Researcher: The target is the bacterial cytotoxic translational repressor of a toxin-antitoxin stability system.

Target sequence: MFPPPITVVETATFKNDADSLLGEEERLELITSLARNPEAGKVMPGTGGVRKLRFARAHEGKSGGYRVIYYFYNEDMPLFALMLYPKNAKCSLTQGERNALKQLARELIDSYNPR

Starting minibinder sequence: MTRDELARAIMRAYRRFGLPPSGPLNIDVLVMVAEVAMRTGVSVEETRANVPYAARRLREELRRPRQ

Co-folded model of the target and the binder:
Amino acid sequence: MFPPPITVVETATFKNDADSLLGEEERLELITSLARNPEAGKVMPGTGGVRKLRFARAHEGKSGGYRVIYYFYNEDMPLFALMLYPKNAKCSLTQGERNALKQLARELIDSYNPR
Amino acid sequence: MTRDELARAIMRAYRRFGLPPSGPLNIDVLVMVAEVAMRTGVSVEETRANVPYAARRLREELRRPRQ
């Protein structure tokens, strides 16, 4: 018995970022890695469970790399790929940015599991 | 940031991310709202509250005859 890979939902914001930053092969590799290991990224404190994953190509060789912002609550919901940015574009999130992600995470749960 | 400045930021985001301004407040719009809030420093609550205004303004722009 193997759990199926979880469904990865690419949001419009993530799609736009990925179109700008990644080749088709890199995008497939990233999505596949998230589907197989949804808890690989670290939860960012103060965000209500939004995760940040470092992603780099195997043969990139340089200081290149990307930060993938995504939300994974549990296996009963899709993983939401939210945003993508290059390593050097943003060092860390401000408290205001963490609060914004926290509200987003709550709204994702509410939208997917309406009570 | 003024109501109109925030609305223009939201309208730009609608266009950048290819979101229909006539669409529902779905997950894609919510992620867009969070992105705008992060970029502008305005709260998510205030940003989300502006969406109906910004979306209406964008719909009006898209309906105008051009030439």

Modeller: All structures here are model-generated, and the effects on binding are predicted from them rather than measured.

Researcher: What happens with D28A and E35H together, both in the binder's second helix?

Modeller: The pair is expected to reduce affinity sharply. In the starting design, our template, D28 rests against target A12 and hydrogen-bonds to its backbone, while E35 only grazes target T13 and M83. An alanine side chain cannot make that hydrogen bond, which may explain the loss. However, the variant has no reliable predicted pose, and the effects of the two edits cannot be separated.

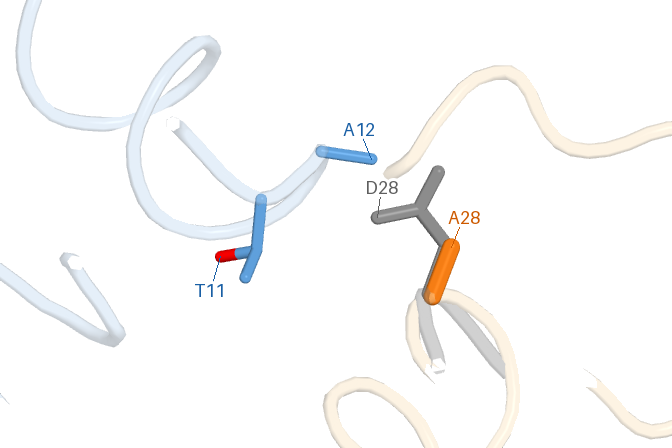
D28A is overlaid on the template's pose near target T11 and A12, with the old side chain in gray, the new one in orange and target residues in blue. These views use one predicted model apiece and draw its polar contacts as dashes; the text counts only contacts that most of the models share.

Researcher: And D28E on its own?

Modeller: It is strongly disfavored by the calculation. Glutamate keeps the negative charge but adds a methylene, and the model no longer places the binder with confidence. Charge alone seems insufficient: the hydrogen bond to the backbone of target A12 probably depends on aspartate's shorter reach.

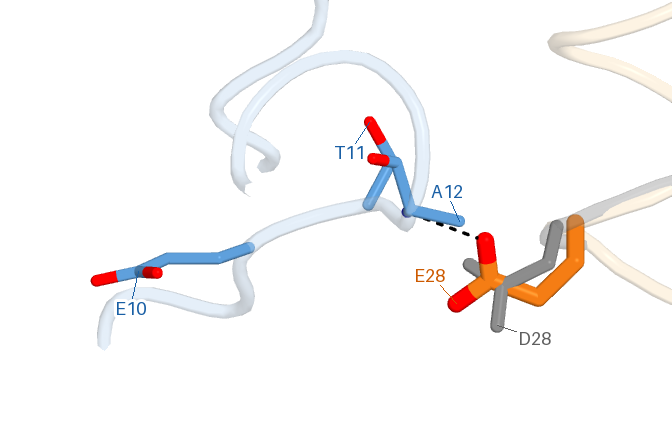
D28E is shown beside target E10, T11 and A12.

Researcher: How does V31T fare, one turn further along that helix?

Modeller: It underperforms the template in silico. Binder V31 nestles against target T11, T13 and L104. Threonine has nearly the same shape but exchanges a methyl for a hydroxyl, which is costly to bury without a hydrogen-bond partner. That is a plausible cause, though the new contacts are uncertain.

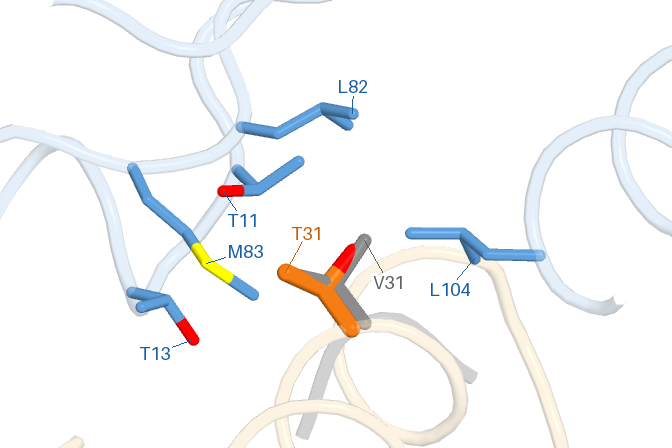
V31T is shown among target T11, T13, L82, M83 and L104.

Researcher: What about L19Q, in the loop after the first helix?

Modeller: That variant is much less likely to bind, by the model. Binder L19 makes a nonpolar contact with target A12, whose methyl side chain has nothing to offer glutamine's polar amide. No dependable pose emerges, so I can only infer that this spot needs hydrophobic cover.

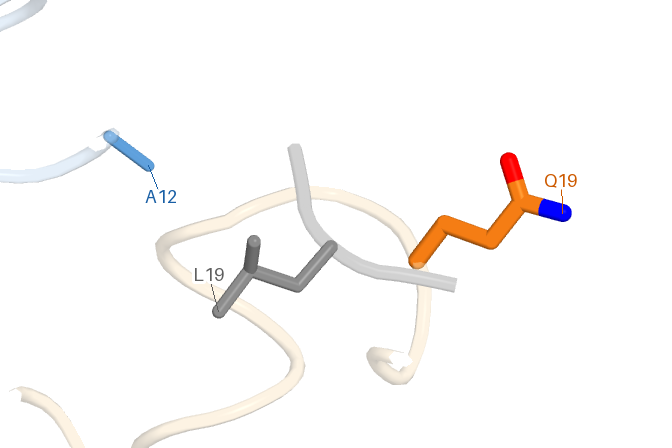
L19Q is shown next to target A12.

Researcher: Back in the second helix, what does E35D do?

Modeller: A large drop in affinity is predicted. Binder E35 only brushes target T13 and M83, and the aspartate variant cannot be placed reliably, so the contacts do not explain a loss this big. Aspartate is shorter and a poorer helix former than glutamate, and either property might contribute.

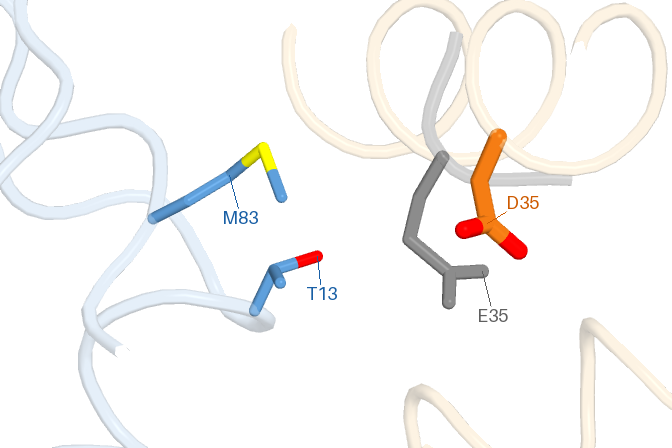
E35D is shown with target T13 and M83.

Researcher: Suppose R16I in the first helix is combined with E45I in the third.

Modeller: The calculation disfavors the combination. Both positions lie at the rim of the interface, R16 just reaching target N16 and D17, and E45 just reaching target Q103. Isoleucines would put greasy groups where water probably has access, and remove any attraction between the arginine and target D17. The variant's pose is uncertain, and neither edit can be blamed individually.

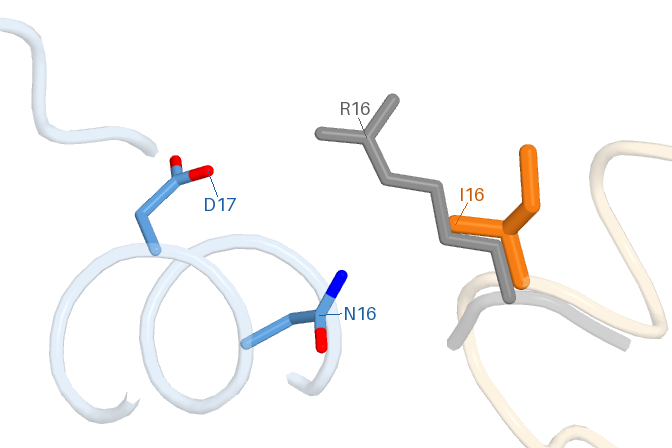
Binder edit R16I is shown near target N16 and D17.

Researcher: What is the prediction for V31R?

Modeller: It underperforms by a wide margin in silico, with no convincing bound arrangement. Arginine puts a long, charged side chain where valine fits against target T11, T13 and L104. Together with the threonine result, this suggests a site suited to a compact, nonpolar residue.

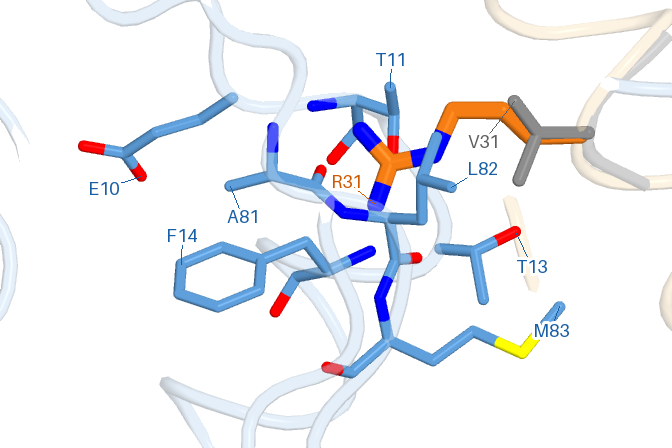
V31R is overlaid on the template's pose, with nearby target residues including T11, T13, F14, L82 and M83.

Researcher: And N26T, in the loop leading into the second helix?

Modeller: Predicted affinity is essentially unchanged. Neither asparagine nor threonine holds a lasting contact with the target here. The neighboring binder residue I27 picks up a contact with target S111, but there is no evident benefit, and the template keeps N26.

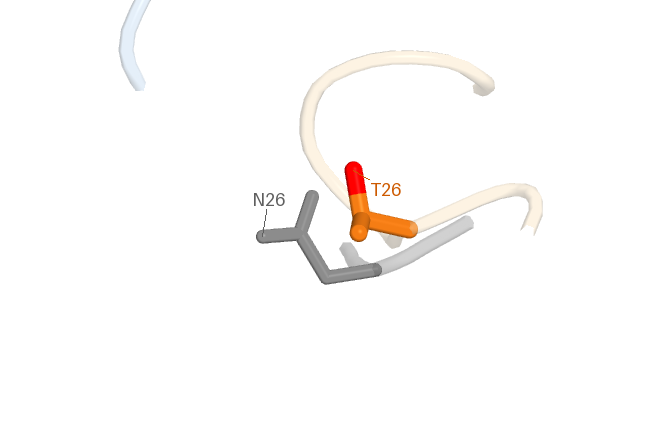
N26T is shown with no target residue close enough to be drawn.

Researcher: How about M38Y in the second helix with V44N in the third?

Modeller: Together they are expected to reduce affinity greatly. Binder M38 lies against target M83, E97 and L101, and V44 against target A100 and Q103. Tyrosine's rigid ring may not fit where flexible methionine does, and asparagine makes a nonpolar contact residue polar. Either or both could be responsible, and there is no trustworthy pose to help decide.

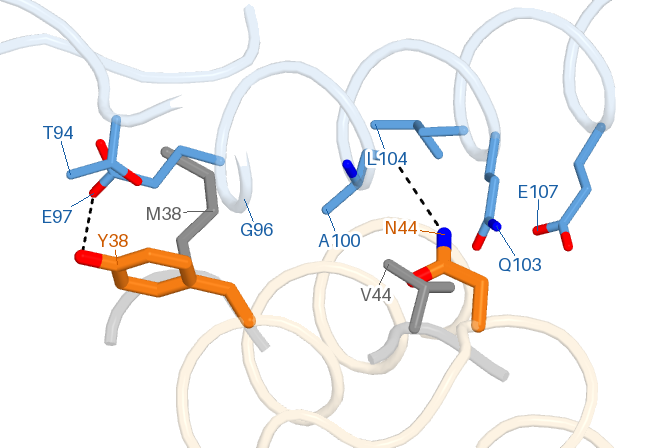
M38Y and V44N are shown with target residues including E97, A100, Q103 and L104.

Researcher: What comes of F17M in the first helix, paired with L19I in the following loop?

Modeller: The calculation rates this variant about level with the template. Binder F17 contacts target T13 and N16, whereas methionine contacts A12 and T13. Isoleucine preserves leucine's contact with target A12. This patch seems to tolerate some exchange of hydrophobic side chains, but neither edit is carried forward.

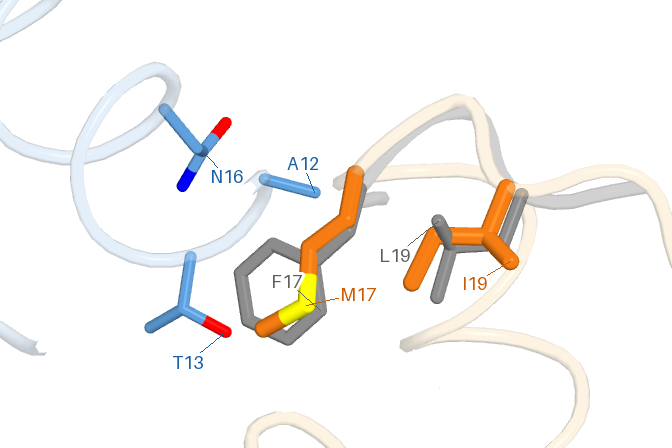
F17M and L19I are shown beside target A12, T13 and N16.

Researcher: What does R48K do in the third helix?

Modeller: It is expected to enhance affinity substantially, and this variant becomes the template. Binder R48 forms a salt bridge with target E107, and so does lysine, so the contacts alone do not account for the gain. Perhaps lysine's shorter side chain and compact charged group meet that carboxylate in a more comfortable geometry.

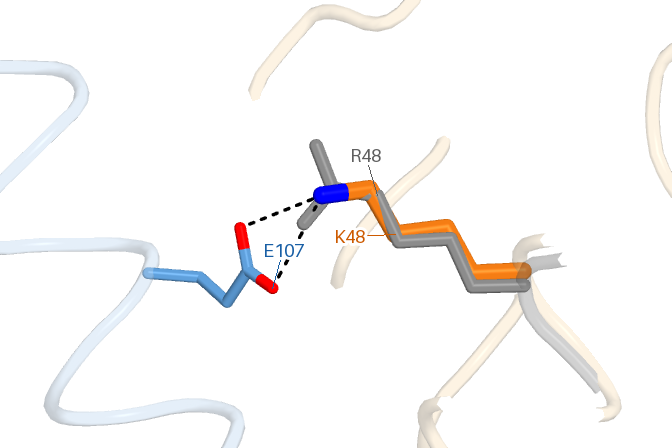
R48K is shown with target E107.

Researcher: On that template, what about K48L together with M32F in the second helix?

Modeller: By the model, binding becomes far less likely, and the pose is unresolved. Leucine cannot form the salt bridge with target E107, while phenylalanine adds bulk where M32 only skims target T13. Losing the charge pair is a reasonable explanation, but this variant does not isolate it. The template retains M32 and K48.

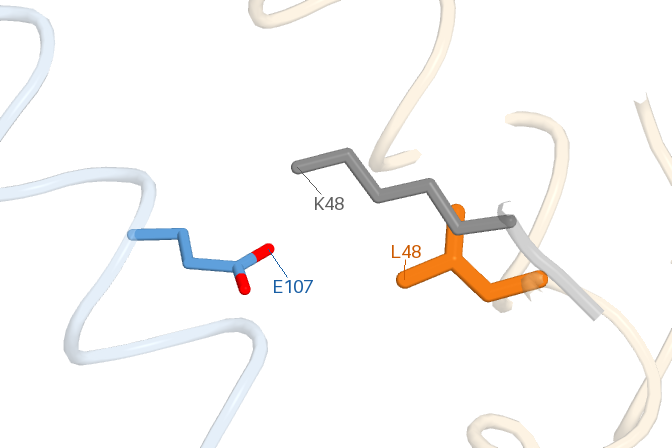
K48L is shown with target E107.

Researcher: And I27P, at the start of the second helix?

Modeller: The calculation heavily disfavors it. Binder I27 sits on a hydrophobic patch formed by target F80 and L108. Proline has less reach and restricts the backbone, which might disturb the fit in this template. With no confident placement of the variant, the cause remains open.

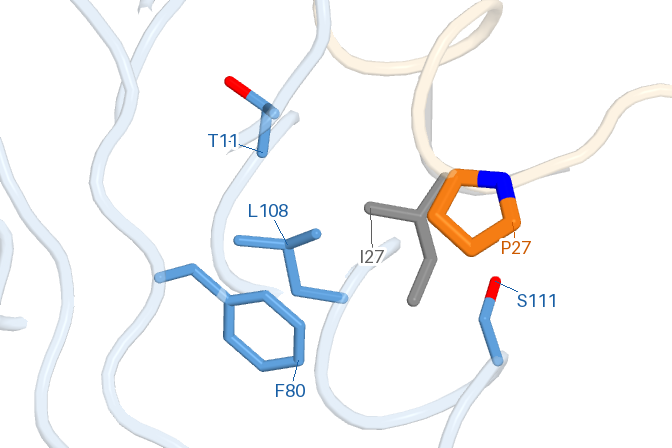
I27P is overlaid on the template's pose near target T11, F80, L108 and S111.

Researcher: What if I27P comes with D28E?

Modeller: That pair also falls far below the template in silico. It alters both the residue lying on target F80 and L108 and the one hydrogen-bonded to target A12, and no clear binding mode is predicted. Each edit was disfavored separately, and there is no sign that they compensate for one another.

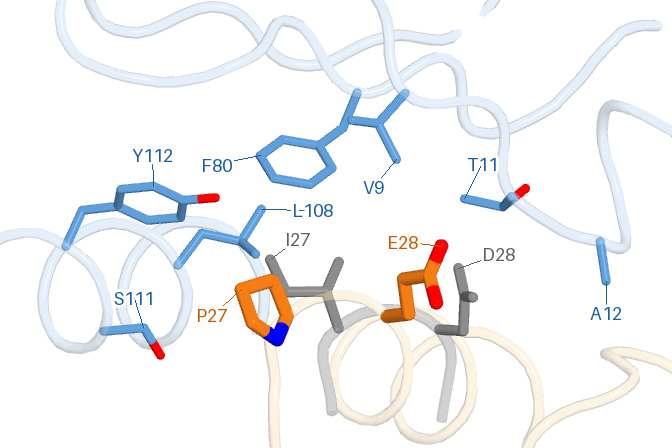
I27P and D28E are shown with target residues including T11, A12, F80 and L108.

Researcher: Returning to the first helix, how does F17L do?

Modeller: It is favored by the calculation and joins R48K in the template. Leucine keeps phenylalanine's contact with target N16 but gives up the one with T13. Elsewhere, binder E35 now comes close to target D17, a pairing of like charges that would normally be unfavorable. These changes do not explain the improvement, although a smaller hydrophobic side chain may let the helices settle more easily against the target.

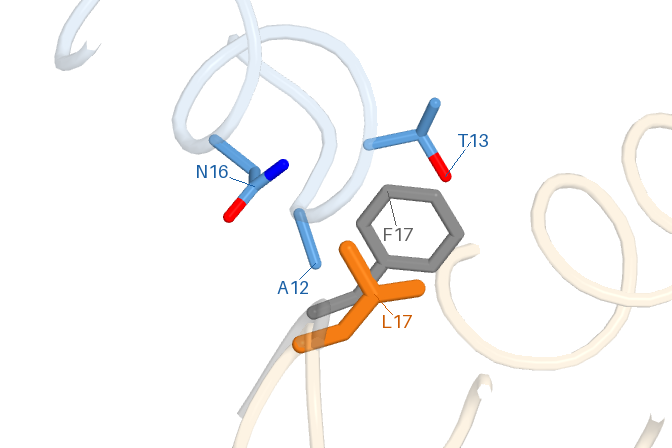
F17L is shown beside target A12, T13 and N16.

Researcher: From there, what happens with I27P plus V44F in the third helix?

Modeller: This variant outperforms the template in silico, and both edits are kept. Binder F44 retains valine's contacts with target A100 and Q103 and extends along that target helix to L104 and E107. P27 rests on target F80 and L108, as isoleucine did, and binder L17 gains a contact with target A12.

The aromatic ring's broader coverage could be the source of the gain, but no variant tests V44F alone. Proline is often tolerated in a helix's first turn, where its missing backbone NH matters less, yet both earlier variants containing it were strongly disfavored. Its effect appears to depend on context, which here includes both F44 and L17.

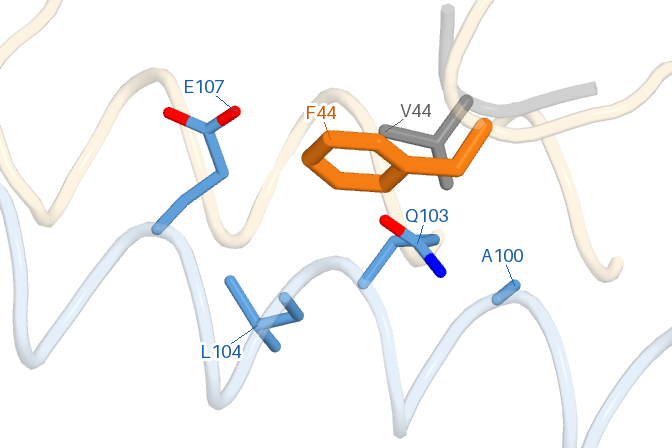
V44F is shown with target A100, Q103, L104 and E107.

Researcher: Which design is best overall?

Modeller: That last variant, which carries F17L, I27P, V44F and R48K. Its interface is predicted with confidence, and by the model it is far more likely to bind than the starting design.

Final sequence: MTRDELARAIMRAYRRLGLPPSGPLNPDVLVMVAEVAMRTGVSFEETKANVPYAARRLREELRRPRQ

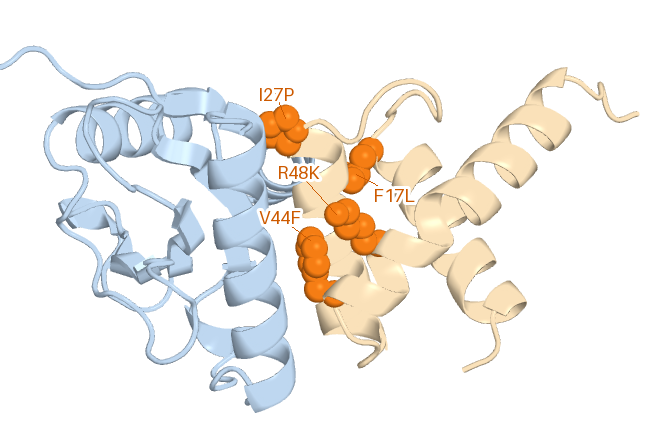
The whole final complex is shown with the target in pale blue, the binder in pale orange and the side chains that differ from the start as orange spheres.

Researcher: So what does this target want from a binder?

Modeller: The predictions favor a largely nonpolar face on the binder's second helix. At its center, compact V31 meets target T11, T13, L82 and L104. Around it, A34 touches target L104, L30 lies against target E107, and flexible M38 reaches target M83, E97 and L101, though none of those three was edited on its own. Position 27 covers target F80 and L108, with proline favored only in the design that also has L17 and F44. On the flanks, the calculation prefers aliphatic residues at binder positions 17 and 19, over target A12 and N16, and the best design lays an aromatic ring at 44 along the target helix from A100 to E107.

The favored polar anchors are aspartate at 28, hydrogen-bonded to the backbone of target A12, and lysine at 48, paired with target E107. Glutamate is preferred to aspartate at 35, where it ends up against target T13 despite the nearby negative charge of target D17.

The predictions argue against polar or charged residues at 31, glutamine at 19, and changing the length of the acids at 28 and 35. Less directly, from paired edits, they caution against removing the positive charge at 48, making rim positions 16 and 45 hydrophobic, or combining tyrosine at 38 with asparagine at 44. Even edits that preserve charge shift predicted affinity greatly in either direction, so side-chain length and shape deserve as much attention as charge at this site.